The target was a YecA family protein from Enterobacterales, possibly a single domain of it, with the sequence: MNNASLEERIYAINWNSSCTAYGPANDVPELLIQLASDDHEAAMTASHKLWCGLCHQHVSMAPAGYIALPFILEILDSADELLTVEILDILWGFAQCCIETGPHAPDYFEPTRERLIVELPRFSLLSEHSNELISQFASEIIKSLSQT

The starting design was an 85-residue minibinder with the sequence: MSENVTHEDKMKAKLLYYQYGILLPSEEENEEAIEALAEIFSLARTGEADAEEAYEIFLDVLAEYMEKEGFDMEEVRREFMEQVQ

Backbone model:
Amino acid sequence: MNNASLEERIYAINWNSSCTAYGPANDVPELLIQLASDDHEAAMTASHKLWCGLCHQHVSMAPAGYIALPFILEILDSADELLTVEILDILWGFAQCCIETGPHAPDYFEPTRERLIVELPRFSLLSEHSNELISQFASEIIKSLSQT
Amino acid sequence: MSENVTHEDKMKAKLLYYQYGILLPSEEENEEAIEALAEIFSLARTGEADAEEAYEIFLDVLAEYMEKEGFDMEEVRREFMEQVQ
């Protein structure tokens, strides 16, 4: 069992060895901390930047997205409804990008997809949420993970 | 994004946009299209346009792209109407 704080676990990773859509991923740890913070404005700003850098507006998933994925899933546990929709948008971007399979698909696509499939019960519960945006974004993630 | 556009309007725009896999040549163009869709949803939400009027404005923004790409416009209309209700 790892008792290190979220921040300690994030900063234990060498983010410079990975990439976002914009280059080395050294900005990602601060964005994850902001995403998790009690400062809602900072968290919403961070979600937008992560959405751009990690899934590049659903166009392509960067390798830092796979490294960030466990932290994003953990932060989702405590997100308010507005931030929940933003995080689901990022996760939907990962699911859509990682539909591609075959010998030329990036090697982190399959593990990303497998990790999201582990979370299907959680997305299924969210797809029944009374907030229609939460339920619709969760449903799209489930739909994307069903495609092969 | 106009001051009348809410978080709900923006996220409905993203939902519709990415359901169809719309991809314009640049990051800026994609963000501008999403912002335009969010303003359309704002008009429908505030009652400045009814659902039929909102759909006609939506077509003015994206119909040429969607028809060129071969979208099923009957399905597009149905899903759009679900978002403005």

The site combined target helices carrying nonpolar residues (Met44, Trp51, Leu82, Val85, Trp92, Leu133, Phe137) and acidic ones (Glu86, Asp89, Glu140) with loops bearing Tyr22 and His56 to Val59. The binder's first helix lay across this surface, presenting His7, Glu8, Met11, Lys14, Leu15, Tyr18 and Gln19, while Glu27 and Glu31 of its second helix reached the target loops. Nothing was measured experimentally; all structures and binding effects were predicted by computation. Each step mutated the best design so far, called the template, and was compared with it.

The first step, p.Lys14Leu, made predicted binding far weaker. In the template, this first-helix lysine had rested against target Trp51 and formed a salt bridge with Asp89. Leucine kept a hydrocarbon chain but removed the charge, and the variant could not be placed reliably on the target, suggesting that the ion pair mattered.

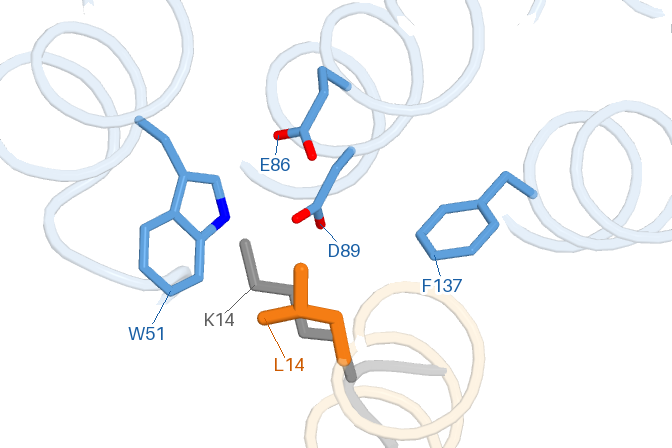
Binder p.Lys14Leu is laid onto the template's pose, with the old side chain in gray, the new in orange and target Trp51, Glu86, Asp89 and Phe137 in blue. In every panel, a dashed line is a polar contact in that particular model; the text follows the consensus of the predictions, so the two can differ.

With p.Met11Lys, computed binding went down sharply. Binder Met11 had sat among target Val85, Glu86, Asp89, Leu133 and Phe137, whereas the lysine variant had no dependable binding mode. Despite the nearby acids, this pocket probably suited a nonpolar occupant better than a charge stripped of its water.

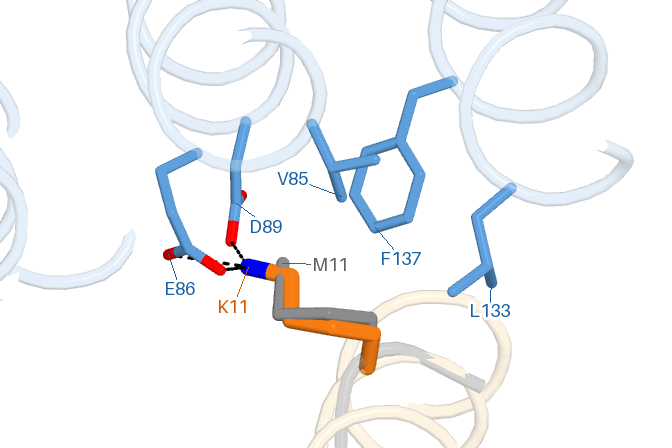
Binder p.Met11Lys is shown with target Val85, Glu86, Asp89, Leu133 and Phe137.

At the same position, p.Met11Val ranked far worse than the template. No credible complex emerged, so being nonpolar was evidently insufficient. Valine is short, branches near the backbone and is less favorable in helices, and it may have failed to span the space between target Val85, Leu133 and Phe137.

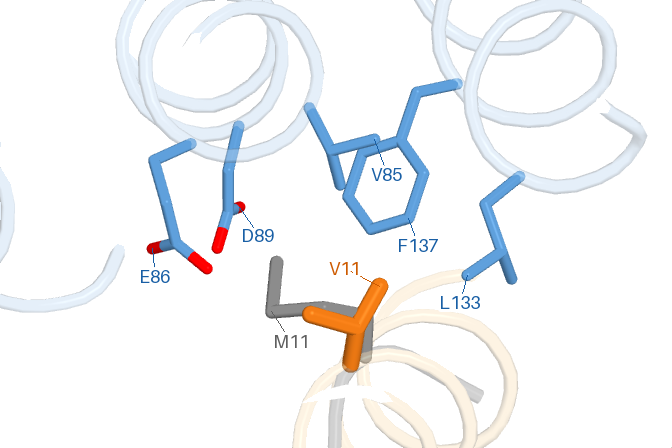
Target Val85, Glu86, Asp89, Leu133 and Phe137 surround binder p.Met11Val.

The mutation p.Leu15Arg greatly decreased predicted affinity. Binder Leu15, a helical turn beyond Met11, had nestled against target Trp92, Gln136 and Phe137. With arginine the binder's placement became uncertain, plausibly because a long, charged side chain fitted poorly where a compact hydrocarbon had covered aromatic rings.

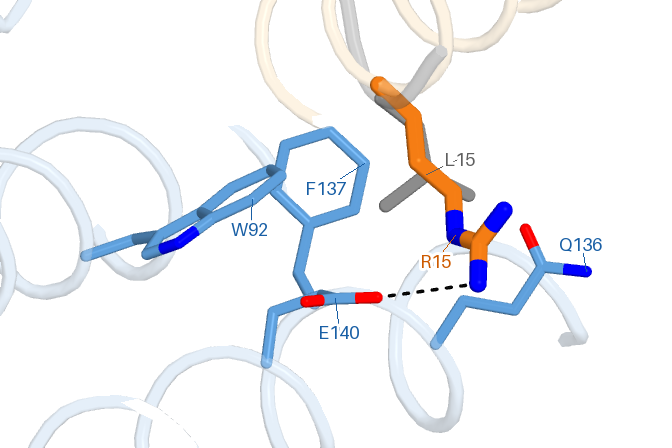
Binder p.Leu15Arg appears beside target Trp92, Gln136, Phe137 and Glu140.

The next step combined p.Ile57Met and p.Ala63Gly, and predicted binding was stronger. Both positions lay in the binder's third helix and made no persistent target contact before or after. Elsewhere, binder His7 gained contact with target Val85, and target Gln57 acquired a backbone hydrogen bond with binder Glu27 while losing its bond to binder Glu31. These shifts did not clearly explain the gain, nor could either mutation be credited alone. Both entered the template.

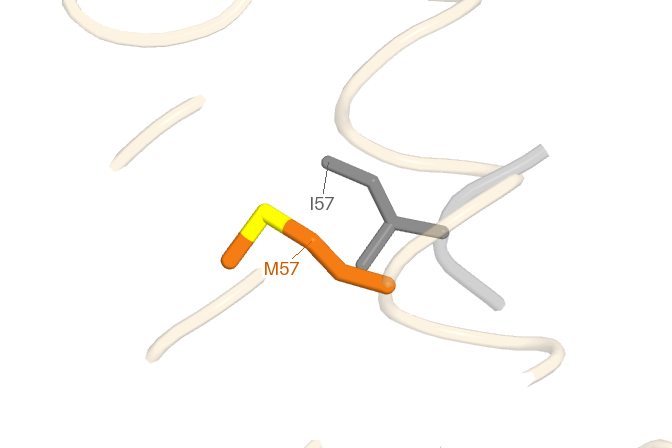
Binder p.Ile57Met is shown with no target residue close enough to draw.

Computed binding went up with p.Tyr20Gln, which was also carried forward. Although the position belonged to the binder's first helix, neither tyrosine nor the smaller glutamine engaged the target steadily. Neighboring Gln19 lost its packing against target Glu140, so the contacts left the improvement unexplained.

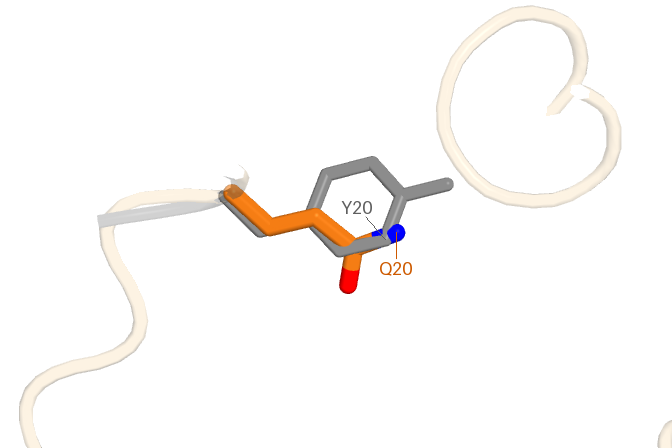
Binder p.Tyr20Gln appears without target residues, none being within drawing range.

The mutation p.Tyr18Leu increased predicted affinity and was retained in the template. The first-helix tyrosine had touched target Trp51, Gln57, His58 and Trp92, of which leucine kept only His58 and Trp92. Meanwhile, binder Gln19 regained its packing against target Glu140, binder Asn30 formed a hydrogen bond with target Gln57, and binder His7 traded packing at target Met44 for packing at Glu86. The smaller side chain may have let the surrounding interface settle more favorably.

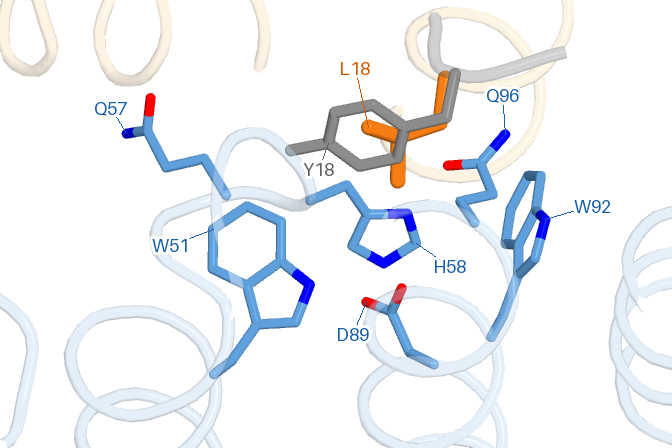
Binder p.Tyr18Leu is shown among target Trp51, Gln57, His58, Asp89, Trp92 and Gln96.

On this template, p.Met11Trp gave far lower predicted affinity. Methionine's fit among target Val85, Leu133 and Phe137 gave way to a poorly defined complex, and the rigid indole was probably too bulky. Together with the lysine and valine results, this pointed to a pocket selective for both shape and neutrality.

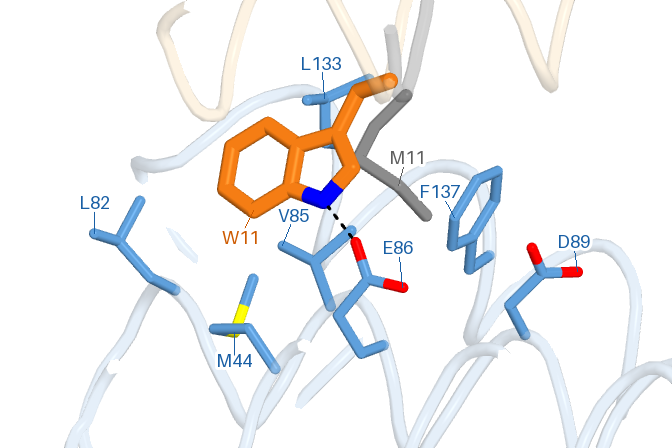
Binder p.Met11Trp is drawn with target Met44, Leu82, Val85, Glu86, Asp89, Leu133 and Phe137.

The variant carrying p.Leu18Trp ranked worse. Tryptophan kept leucine's contacts with target His58 and Trp92, reached Trp51 and Gln57, and added a backbone hydrogen bond with Gln96. However, binder Glu31 lost a hydrogen bond that it made to target His48 in the template, and binder His7 shifted its packing from target Glu86 back to Met44. Both aromatic residues at position 18 thus touched more of the target than leucine yet ranked below it, perhaps because their bulk disturbed contacts elsewhere.

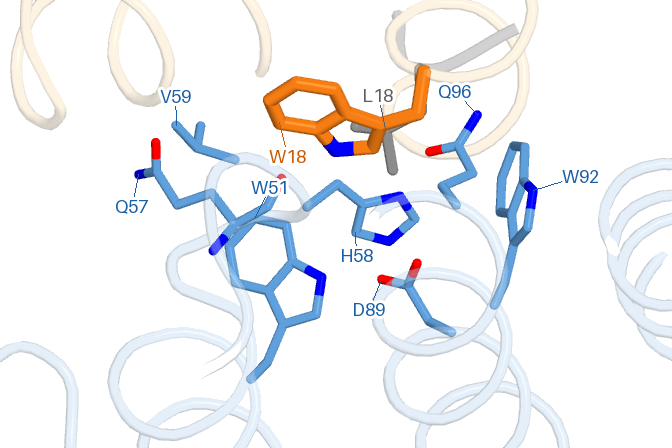
Target Trp51, Gln57, His58, Val59, Asp89, Trp92 and Gln96 frame binder p.Leu18Trp.

When p.Leu15Phe and p.Asn30Tyr were introduced together, predicted binding was weaker. Binder Phe15 retained leucine's partners and also reached target Glu140, while binder Gln19 lost both its packing and its hydrogen bond there. In the second helix, Tyr30 leaned on target Trp51 and Gln57 in place of asparagine's hydrogen bond to Gln57, and binder Glu27 lost its backbone bond to that residue. Added contacts from binder Leu18 and Leu23 to target Trp51 and Val59, respectively, apparently did not offset the polar losses, although the two mutations could not be judged separately.

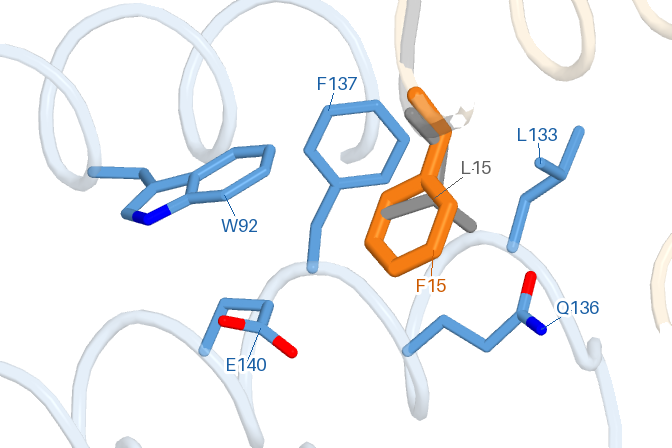
Binder p.Leu15Phe is shown against target Trp92, Leu133, Gln136, Phe137 and Glu140.

After p.Glu27Met, computed binding went down steeply. This second-helix glutamate had lain against the target loops, with a hydrogen bond to Tyr22 and a backbone hydrogen bond with Gln57. The variant lacked a trustworthy bound arrangement, conceivably because methionine could not replace the carboxylate as an acceptor for the tyrosine hydroxyl.

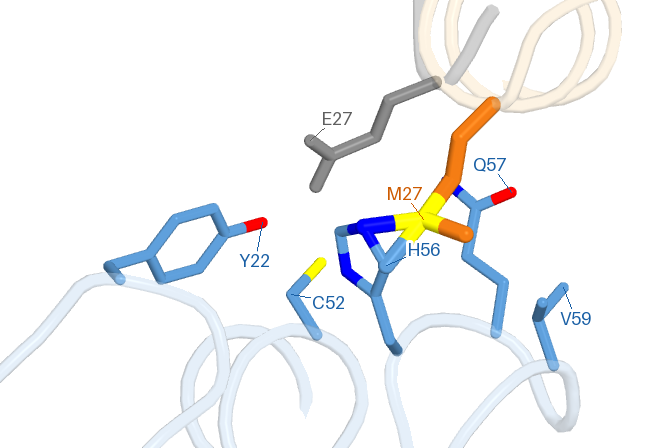
Binder p.Glu27Met appears with target Tyr22, Cys52, His56, Gln57 and Val59.

The mutation p.Asn30Thr left predicted affinity essentially unchanged. Threonine preserved the hydrogen bond to target Gln57 and added some packing against it, suggesting that either small polar side chain could serve. The template kept Asn30.

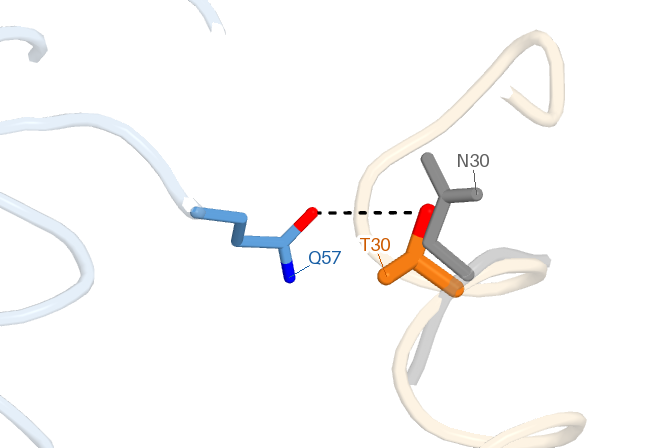
Binder p.Asn30Thr is drawn next to target Gln57.

The pair p.Glu27Gln and p.Gln85Tyr ranked far worse. Binder Gln27 still touched target Tyr22 but no longer hydrogen-bonded to it or contacted Gln57. Binder Asn30 also lost its bond to target Gln57, and binder His7 and Gln19 lost packing against target Glu86 and Glu140, respectively. Position 85, the binder's C terminus, had no lasting target contact in either form. Removal of the carboxylate was therefore the likelier cause, consistent with p.Glu27Met, though this step did not isolate it.

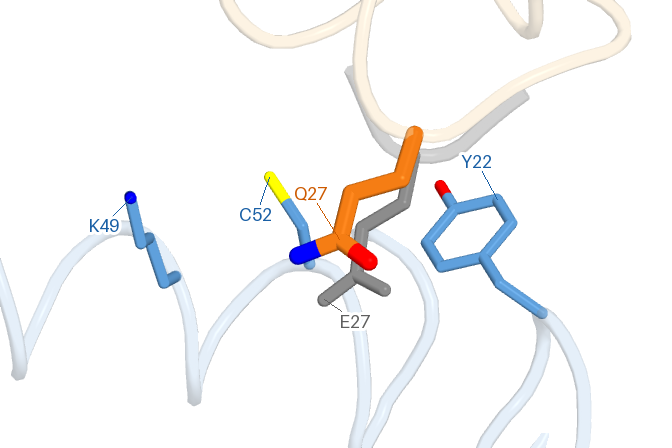
Binder p.Glu27Gln is shown near target Tyr22, Lys49 and Cys52, with the template laid onto the variant's pose.

Combining p.Lys14Val with p.Glu31Leu made predicted affinity much lower. The mutations removed the groups that had formed the salt bridge to target Asp89 and the hydrogen bond to target His48, respectively, and no convincing placement remained. Either could have contributed, although replacing binder Lys14 alone had already been very costly.

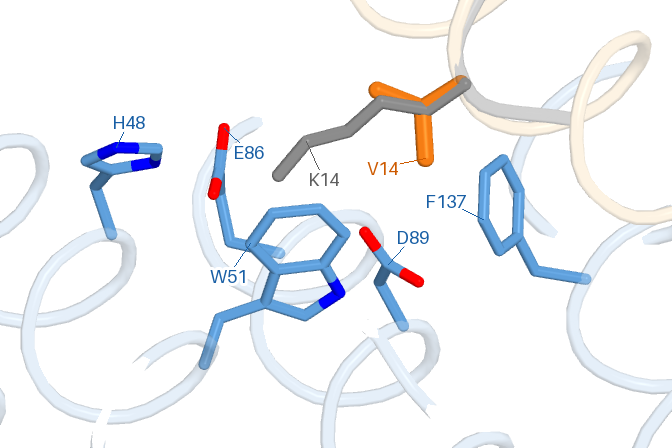
Binder p.Lys14Val is overlaid on the template's pose beside target His48, Trp51, Glu86, Asp89 and Phe137.

With p.His7Lys and p.Lys14His, predicted binding was far weaker. Binder His7, early in the first helix, had contacted target Leu82 and Val85 and hydrogen-bonded to Glu86, but the variant's contacts could not be assigned reliably. Histidine is shorter than lysine and mostly neutral, so it probably could not sustain the salt bridge to target Asp89. The separate effect of lysine at position 7 remained unknown.

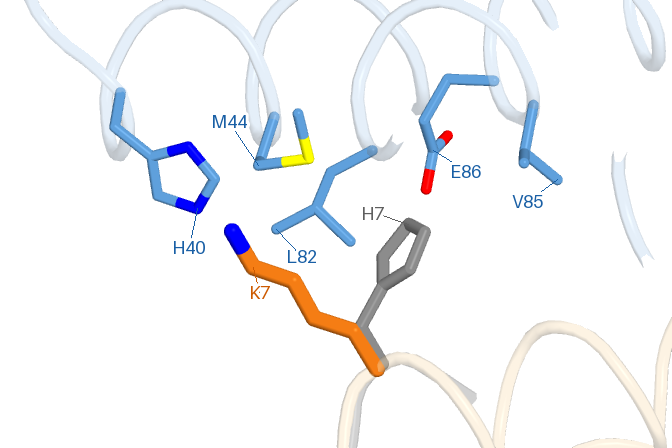
Binder p.His7Lys is laid onto the template's pose with target His40, Met44, Leu82, Val85 and Glu86.

The mutation p.Leu15Arg was then applied to the updated template, and predicted affinity again decreased greatly. Leucine's seat against target Trp92, Gln136 and Phe137 had no well-defined counterpart in the variant. The intervening mutations had evidently not made this patch more tolerant of arginine.

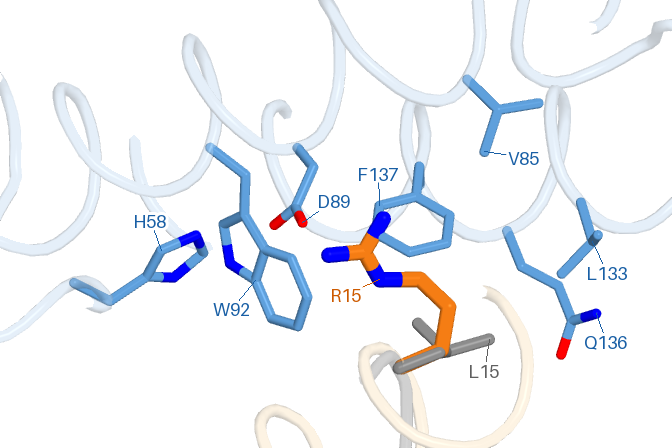
Binder p.Leu15Arg is superimposed on the template's pose among target His58, Val85, Asp89, Trp92, Leu133, Gln136 and Phe137.

For p.Lys14Met, computed binding went down by a large margin. Methionine approximates lysine's length and flexibility and could in principle have covered target Trp51, yet no reliable complex was obtained. This strengthened the inference that binder position 14 depended on a positive charge opposite target Asp89.

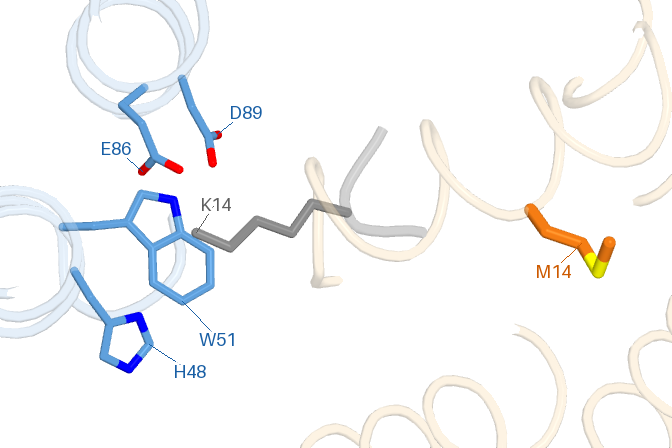
Binder p.Lys14Met is placed in the template's pose alongside target His48, Trp51, Glu86 and Asp89.

The variant with p.Glu8Ile ranked far worse. Both glutamate and isoleucine touched target Leu133 from the binder's first helix, so the contacts did not account for the drop. The glutamate may have helped stabilize the start of that helix, where acidic residues are often favorable.

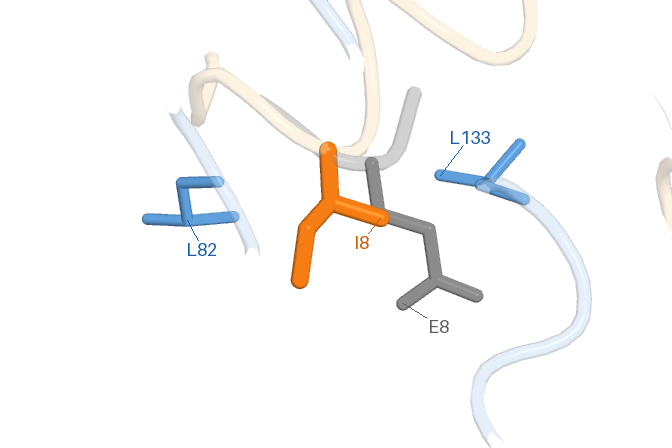
Binder p.Glu8Ile is shown with target Leu82 and Leu133.

The best design overall carried p.Tyr18Leu, p.Tyr20Gln, p.Ile57Met and p.Ala63Gly. It ranked far better than the start, and its interface was predicted with confidence. Its sequence was: MSENVTHEDKMKAKLLYLQQGILLPSEEENEEAIEALAEIFSLARTGEADAEEAYEMFLDVLGEYMEKEGFDMEEVRREFMEQVQ

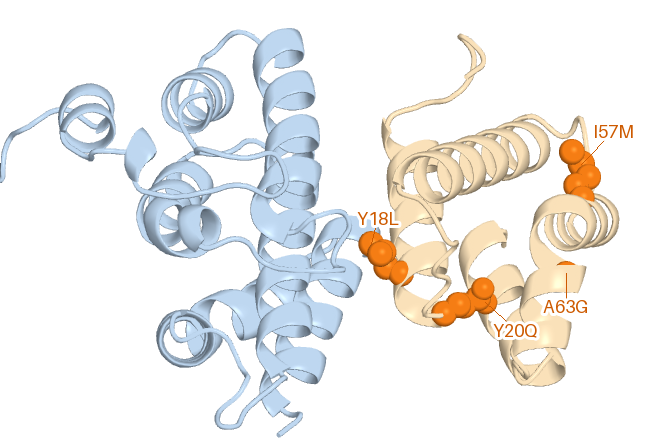
The whole final complex is shown with the target in pale blue, the binder in pale orange and the side chains that differ from the start as orange spheres.

Taken together, the predictions favored an interface carried by the binder's first helix. Its core comprised a flexible, nonpolar methionine at position 11 among target Val85, Leu133 and Phe137, a positively charged lysine at 14 opposite target Asp89, and a leucine at 15 against target Trp92 and Phe137. At binder position 18, facing target His58 and Trp92, leucine was preferred to tyrosine or tryptophan, and at position 8 glutamate was preferred to isoleucine.

Around this core, the predictions favored polar partners, chiefly glutamate at binder position 27 for target Tyr22 and a small hydrogen-bonding residue, asparagine or threonine, at 30 for target Gln57. Binder His7, Gln19, Glu31 and Gln83 hydrogen-bonded to target Glu86, Glu140, His48 and Gln136, respectively, although none was mutated alone. Mutations away from the interface also improved predicted binding, for reasons the contacts did not reveal. The changes the predictions disfavored were removing the charge at binder position 8, 14 or 27, introducing a positive charge at 11 or 15, altering the size of the side chain at 11, and adding aromatic bulk that gained contact at the expense of existing hydrogen bonds.